Designing an antibody Fv against a small CPxCG-related zinc finger protein

The site on this small CPxCG-related zinc finger protein from Halobacteria mixes exposed hydrophobic side chains with charged groups, across both helices and strands. A binder must cover the greasy patches while giving partners to the polar groups it takes out of water.

Target sequence: MVERTYRCSNCLDNTVSRGFDVSHLSVTCGDCGEFARFVNDDVFEQYRAFEEAPPDHLEWDRLDRAEKFMISDQVVREGRSIEDFEITEA

Starting Fv: VH: QVQLVQSGAEVKKPGASVKVSCKASGYNFRHRSMHWVRQAPGQGLEWVGWIFAAIRNQFYAQKFRGRVTMTRDTSISTAYMELSRLRSDDTAVYYCARDLSETVDEVLKYWGRGTLVTVSS VL: QAVLTQPPSVSGAPGQRVTISCTGSSSDIEPEPDKHWYQQLPGTAPKLLIYGNNNRPSGVPDRFSGSKSGTSASLAITGLQAEDEADYYCQSADGREHAFVFGGGTQLTVL

The predicted pose of the binder on its target:
């Protein structure tokens, strides 16, 4: 059984560990108190990579966190190319 | 106040398509997803799919892949669900529903009143 | 393949306690996902009742409560009232494909 770490998408600080490998789970965060999505650390690391080197074509800084996590999830866990995503102007 | 106002009832023949609309107000439509759930007469709730508005990313239940298309028009805060190649067992009330919050997108807090789609010859 | 199993019907007399179970099948994507509960009165859209197994949204009476043990979740209704006669659905993530699933529903009859 391989342990996986999941990080609170609301506060980005708290983590929980589980013996299964999925994109996310949802639990009440012990730190921030919100019932929130906890993303697999591979998704979180992809999110951090994009935060450090934003894809130019998406206007990354205009996305909210949930959108950024969804893109990161699809890239790292589903193998989609970042170039397959588009953003609609607000 | 979050409100979801759906288009009116539709009567369709088998083989046709239907496009149901859901106009949202009371929140920033661009930053939220919209779910679609249907309920055939006398039956339970059935999740159809969801769409992220800003990045135009959709997920559909396996049963509907190839027949359903979810779209949106962010300029008028409206989500759409189109179901093609209709059959009589697609007769149902179709609901749009929005999540509880940005971080709790699997929990459906806000619901439209539903759109009855009747498929008959 | 994620499936949520509920009893088709339950019944109780006014003032009694009833429970409605929701049992998930194993999934290699999200075993033991949290469960959410919806009430549907005749002719109306569903209403969120409980989320994250045991959280009550504002406006839901405290006689409604939820719990989870392993792959099984329960909705409990105490002090049963005539207006509780409705259909009740559990729901959870289907995990793998960013998808969701509802249970088959439970018809509650108040005797």
């Amino acid at each position: 059984m391989v342990e996986r770490t999941y990080r609170c998408s609301n506060c980005l600080d708290n983590t929980v560990s589980r013996g299964f490998d999925v994109s996310h789970l949802s639990v009440t965060c012990g730190d921030c108190g919100e019932f929130a999505r906890f993303v697999n650390d591979d998704v979180f690391e992809q999110y951090r990579a994009f935060e450090e080197a934003p894809p130019d074509h998406l206007e990354w800084d205009r996305l909210d966190r949930a959108e950024k996590f969804m893109i990161s999830d699809q890239v790292v866990r589903e193998g989609r190319s970042i170039e397959d995503f588009e953003i609609t102007e607000a | 106040q979050v409100q979801l106002v759906q288009s009116g009832a539709e009567v369709k023949k088998p083989g046709a398509s239907v496009k149901v609309s859901c106009k949202a107000s009371g929140y920033n439509f661009r930053h939220r997803s919209m779910h679609w759930v249907r309920q055939a007469p006398g039956q339970g709730l059935e999740w159809v799919g969801w769409i992220f508005a800003a990045i135009r990313n959709q997920f559909y239940a396996q049963k509907f892949r190839g027949r359903v298309t979810m779209t949106r028009d962010t300029s008028i805060s409206t989500a759409y669900m189109e179901l093609s190649r209709l059959r009589s067992d697609d007769t149902a009330v179709y609901y749009c529903a929005r999540d509880l919050s940005e971080t709790v997108d699997e929990v459906l807090k806000y619901w439209g009143r539903g759109t009855l789609v009747t498929v008959s010859s | 393949q994620a499936v949520l199993t509920q009893p088709p019907s339950v019944s109780g007399a006014p003032g009694q306690r009833v429970t409605i179970s929701c049992t998930g099948s194993s999934s290699d994507i999200e075993p033991e996902p949290d469960k959410h509960w919806y009430q549907q009165l005749p002719g109306t859209a569903p209403k969120l009742l409980i989320y994250g197994n045991n959280n009550r949204p504002s406006g839901v009476p405290d006689r409604f409560s939820g719990s989870k043990s392993g792959t099984s979740a329960s909705l409990a209704i105490t002090g049963l009232q005539a207006e509780d006669e409705a259909d009740y659905y559990c729901q959870s993530a289907d995990g793998r494909e960013h998808a969701f699933v509802f249970g088959g529903g439970t018809q509650l009859t108040v005797l």

Every structure and outcome here is predicted, and nothing is measured. Numbering runs sequentially along each chain. Binder residues are marked VH or VL, and unmarked residues belong to the target.

At the start, VH Trp50, VH Phe52 and VH Phe59 gather around Met70 on a target helix, while both chains surround Phe35 on a strand. VH Asp105 forms a salt bridge with Arg37.

Step 1 is VH Phe59→Tyr, at a CDR-H2 ring that rests against Met70 and Gln74. The variant is predicted to bind less strongly than the starting design and is set aside. Tyrosine keeps the Met70 contact and hydrogen-bonds to Gln74, but that bond may not repay the cost of desolvating a hydroxyl.

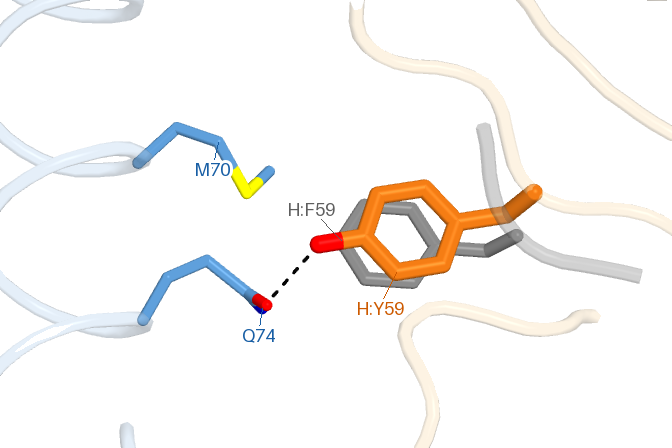
VH Phe59→Tyr beside Met70 and Gln74, with the old side chain gray, the new one orange and target residues blue. Only one of the repeated predictions is pictured each time, with dashes for its possible hydrogen bonds; the discussion ignores those that don't recur across predictions.

Step 2, VL Tyr51→Asp, replaces a framework residue lying against Phe35. Predicted binding favors the starting design. Aspartate makes no lasting contact, presumably being too short and polar to cover an aromatic ring.

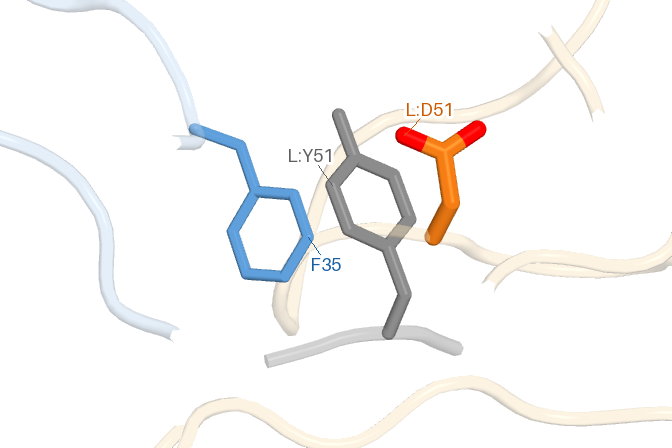
VL Tyr51→Asp beside Phe35.

Step 3 combines VH Trp50→Phe and VH Val104→Tyr, whose original residues touch Met70 and Phe35, respectively. The predicted effect is much weaker binding, and the pair is dropped. The variant cannot be placed reliably on the target, so contacts offer no explanation, and neither substitution can be blamed alone.

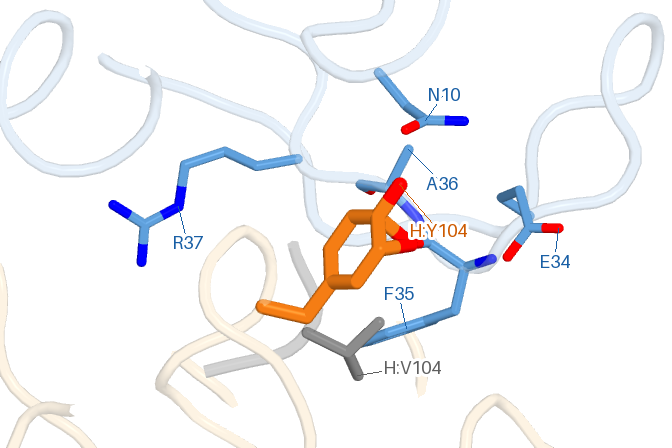
VH Val104→Tyr with Asn10, Glu34, Phe35, Ala36 and Arg37.

Step 4 is VL Pro31→Leu, where CDR-L1 meets Phe20. Predicted affinity is roughly maintained, and proline stays. Leucine also touches Phe20, as VL Glu30 now does, without evident benefit.

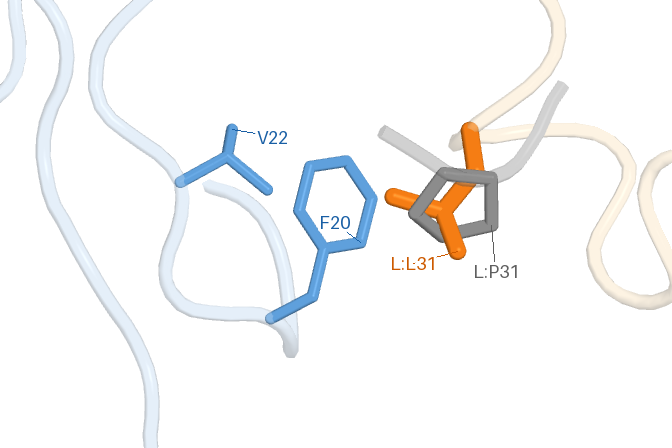
VL Pro31→Leu near Phe20 and Val22.

Step 5, VH Phe59→Met, returns to the ring against Met70 and Gln74. This variant is expected to bind less strongly and is discarded. Its placement is uncertain, but the result suggests that a flexible hydrophobic chain cannot stand in for the flat ring.

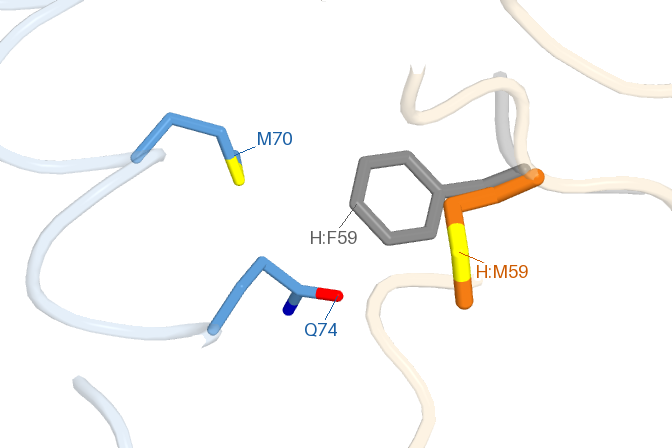
VH Phe59→Met, with the variant overlaid on the earlier design's pose, beside Met70 and Gln74.

Step 6, VL Pro31→Ala, trims the proline touching Phe20. In predicted binding it ties with the starting design, which is retained. Alanine still reaches Phe20, so this position seems to tolerate nonpolar side chains of several sizes.

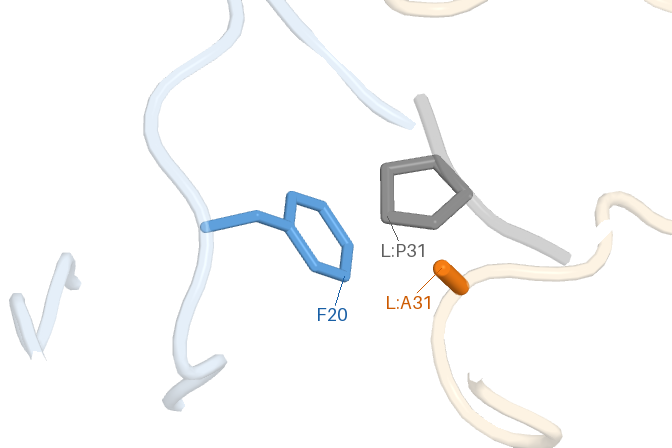
VL Pro31→Ala beside Phe20.

Step 7 is VL Pro33→Asn, at a CDR-L1 residue with no stable target contact. The computed effect is stronger binding, and this becomes the best design so far. Asparagine lies against Ser26 and hydrogen-bonds to its backbone. VL Glu32 gains a salt bridge with Arg18 and VL Arg96 meets Val22, while VL Pro31 leaves Phe20 and VH Thr103 leaves Asn10. An amide suits exposed strand backbone, and removing proline may also let the loop settle differently.

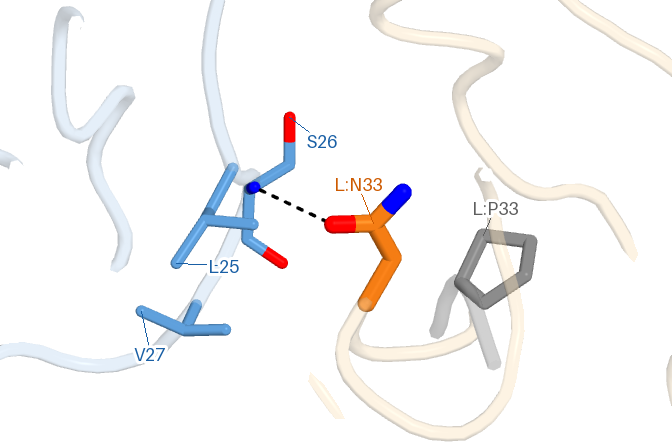
VL Pro33→Asn along Leu25, Ser26 and Val27.

Step 8, VL Asp28→Ile, alters another CDR-L1 residue without a steady partner. Relative to the best design so far, modelled affinity holds about level, and aspartate stays. Isoleucine finds no partner either, which may explain the indifference.

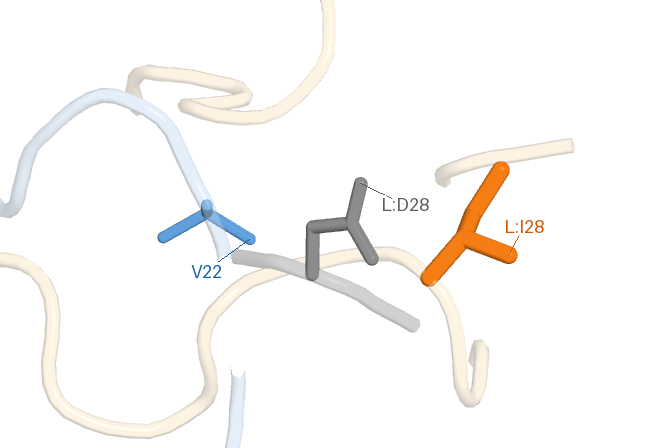
VL Asp28→Ile with Val22.

Step 9 pairs VH Trp50→Asp with VH Phe52→Asn. Both original rings touch Met70, and the phenylalanine also meets Ala66 and Glu67. The variant is predicted to bind about as strongly and is not adopted. Aspartate loses contact, asparagine still touches Met70, and VH His31 gains a hydrogen bond to Glu67 as other contacts shift. New polar bonds may offset the lost packing.

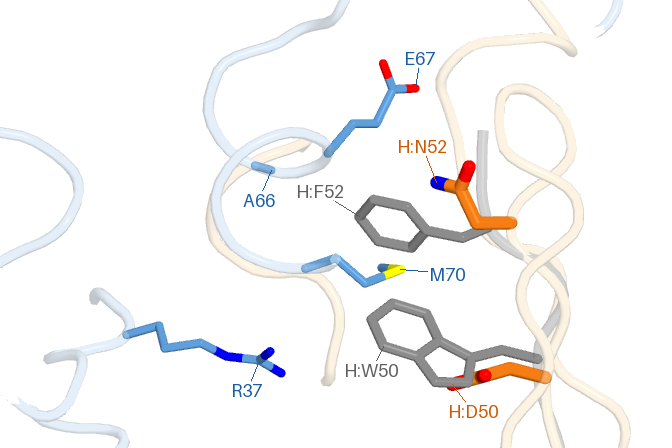
VH Trp50→Asp and VH Phe52→Asn with Arg37, Ala66, Glu67 and Met70.

Step 10 is VL Gly95→Leu in CDR-L3, where glycine bonds backbone to backbone with Ser23. The predicted advantage stays with the best design so far. Leucine reaches Val22 and His24, but the backbone bond disappears and VL Arg96 leaves Val22. Added bulk plausibly prevents the loop's close approach.

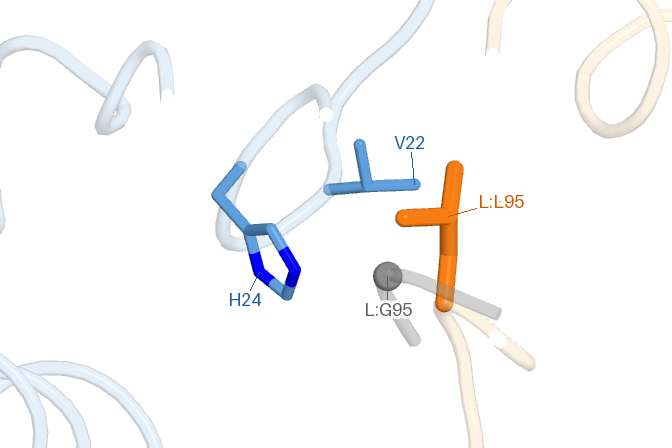
VL Gly95→Leu beside Val22 and His24.

Step 11 joins VH Phe52→Tyr and VH Phe59→His. The first ring covers Ala66, Glu67 and Met70, and the second Met70 and Gln74. Modelled binding becomes far weaker, and both phenylalanines remain. Tyrosine keeps Glu67 and Met70, but histidine only grazes Glu78, and VL His98 loses Met70. Uncovering the methionine is a plausible cause, although the two substitutions are not separated here.

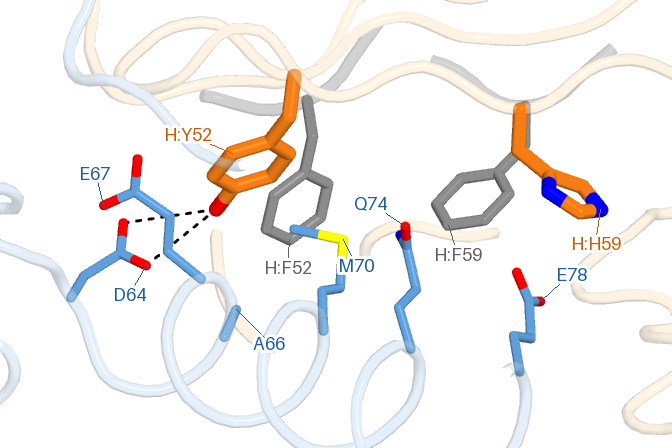
VH Phe52→Tyr and VH Phe59→His with Ala66, Glu67, Met70, Gln74 and Glu78.

Step 12 is VH Ile55→Leu in CDR-H2. Isoleucine touches Leu63 and Ile71, and its backbone bonds to Glu67. Predicted affinity increases over the best design so far, and the substitution is carried forward. Leucine sits against Met70 and Ile71. Since the two residues are isomers, the gain probably comes from shape, with a branch farther from the backbone fitting this helix better.

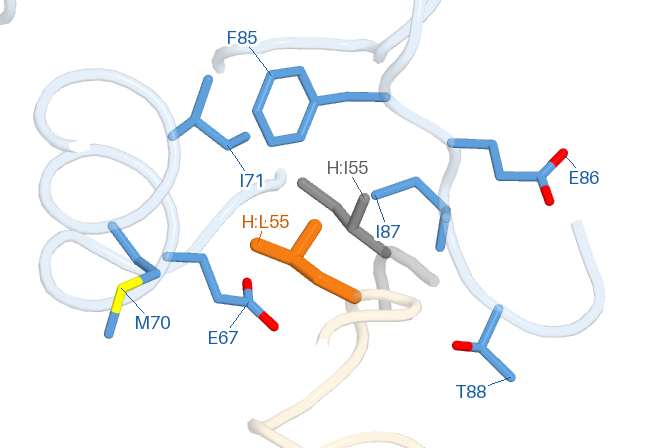
VH Ile55→Leu with Glu67, Met70, Ile71 and Phe85 through Thr88.

Step 13, VL His98→Asn, changes a CDR-L3 residue that touches Met70 and hydrogen-bonds to Asp73. The variant is predicted to bind less strongly, so histidine stays. Asparagine preserves the bond but loses Met70, as does VH Leu55. The ring apparently supplies packing that a small amide cannot.

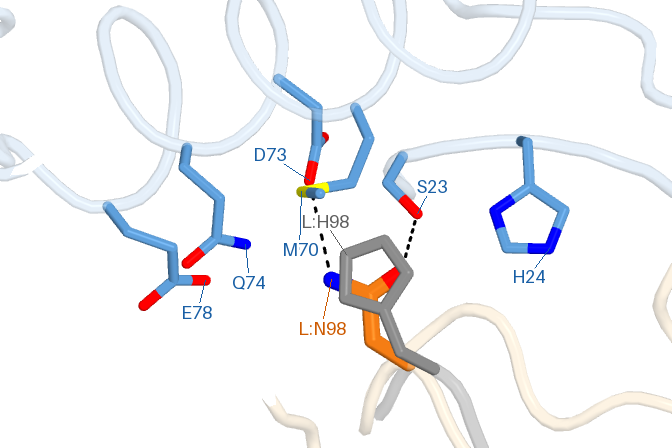
VL His98→Asn with Ser23, His24, Met70, Asp73, Gln74 and Glu78.

Step 14 combines VH Arg56→His and VH Glu106→Asp. Arginine forms a salt bridge with Glu86, while glutamate bonds to Ser26 and lies against Phe35. The best design so far keeps the advantage in computed binding. Aspartate retains both contacts, whereas histidine merely brushes Thr88, and VH Leu55 loses Met70. The missing salt bridge is a reasonable suspect, though the shorter acid may also contribute.

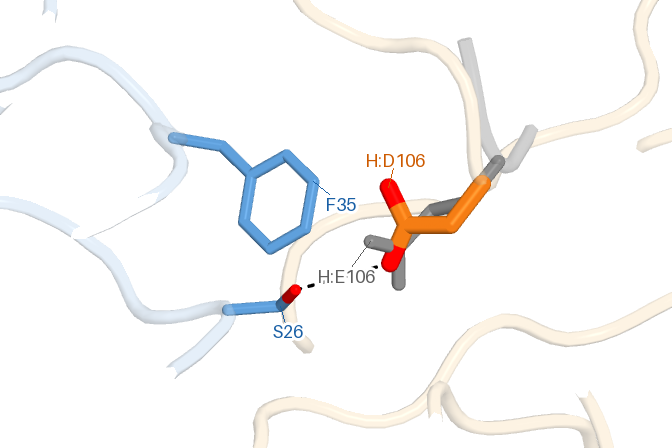
VH Glu106→Asp beside Ser26 and Phe35.

Step 15 brings together VH Arg30→Leu in CDR-H1 and VL Asn55→Lys in CDR-L2. Arginine only skims Thr88 and Glu89, and asparagine hardly reaches Phe35. The expected effect is stronger binding, and both are carried forward. Leucine rests on Thr88, while lysine lies along Thr28 and Phe35 and hydrogen-bonds to the Gly33 backbone. VL Tyr51 also regains Phe35. Lysine's hydrocarbon stem and terminal amine seem suited to a ring beside exposed backbone, but credit belongs to the pair.

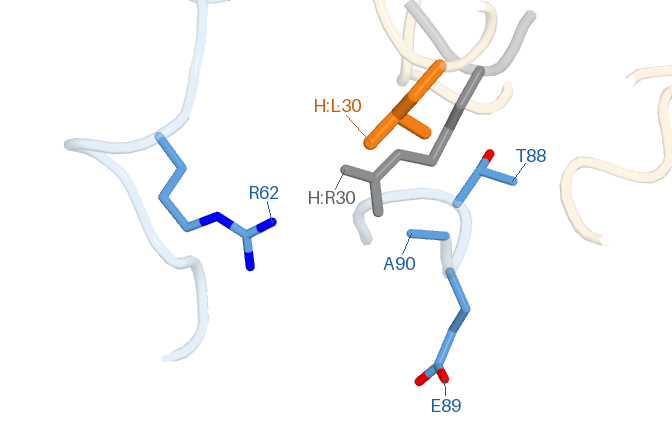
VH Arg30→Leu with Arg62, Thr88, Glu89 and Ala90.

Step 16, VL Asp28→Glu, lengthens a side chain that lacks lasting contact. Expected affinity is essentially maintained, and aspartate is retained. Glutamate reaches Phe20, but this contact seems to add little.

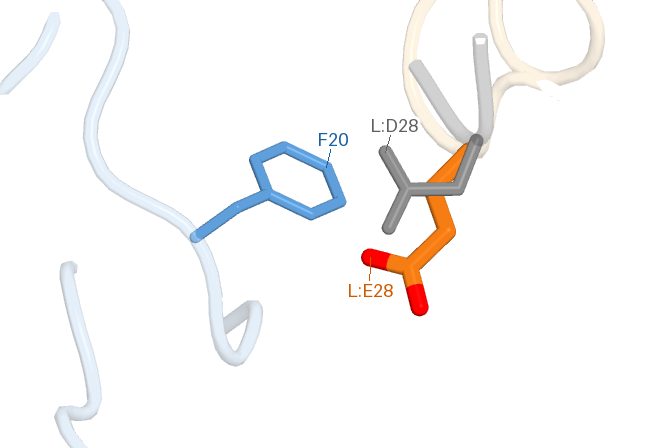
VL Asp28→Glu beside Phe20.

Step 17 pairs VH Asn57→Thr with VL Ile29→Val. Asparagine lightly touches Gln74, Arg80 and Phe85, and isoleucine rests on Phe20 and Val22. The variant is expected to bind about as strongly and is not kept. Valine preserves both contacts, threonine remains marginal, and gains and losses elsewhere may cancel.

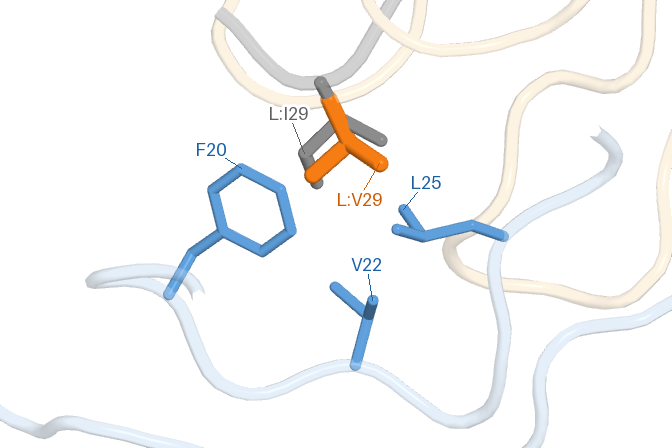
VL Ile29→Val with Phe20, Val22 and Leu25.

The best design overall comes from step 15 and carries VL Pro33→Asn, VH Ile55→Leu, VH Arg30→Leu and VL Asn55→Lys. It is predicted to bind far more strongly than the start.

Final Fv: VH: QVQLVQSGAEVKKPGASVKVSCKASGYNFLHRSMHWVRQAPGQGLEWVGWIFAALRNQFYAQKFRGRVTMTRDTSISTAYMELSRLRSDDTAVYYCARDLSETVDEVLKYWGRGTLVTVSS VL: QAVLTQPPSVSGAPGQRVTISCTGSSSDIEPENDKHWYQQLPGTAPKLLIYGNNKRPSGVPDRFSGSKSGTSASLAITGLQAEDEADYYCQSADGREHAFVFGGGTQLTVL

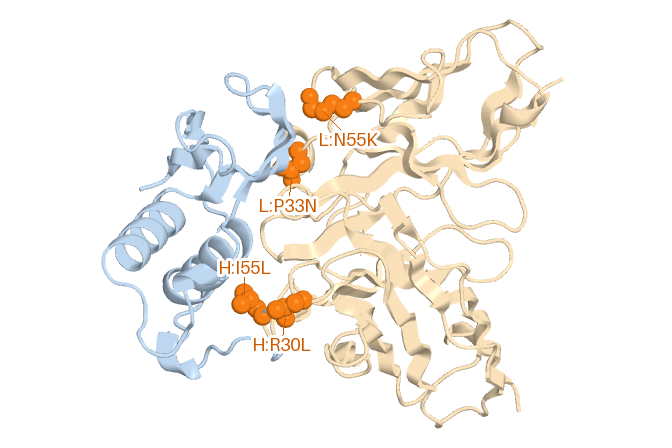
The final complex, with the target pale blue, the binder pale orange and side chains that differ from the start as orange spheres.

On the target's helix, the predictions favor well-shaped cover for Met70 and Ile71: phenylalanine at VH 59, leucine at VH 55, and histidine at VL 98, which also bonds to Asp73. The rings at VH 50 and VH 52 appear more negotiable, at least when replaced together. Around Phe35, the models favor tyrosine at VL 51 and lysine at VL 55, the latter tested only alongside VH Leu30 against Thr88.

Along the target's backbone, they favor an amide at VL 33 for Ser26 and glycine at VL 95 for Ser23. The modelled interface also pairs VL Glu32 with Arg18, VH Asp105 with Arg37 and VH Arg56 with Glu86. The substitutions tried at VL 28 and VL 31 make little predicted difference. The changes to avoid are replacing VH Phe59, exchanging VL Tyr51 or VL His98 for small polar residues, and adding bulk at VL Gly95.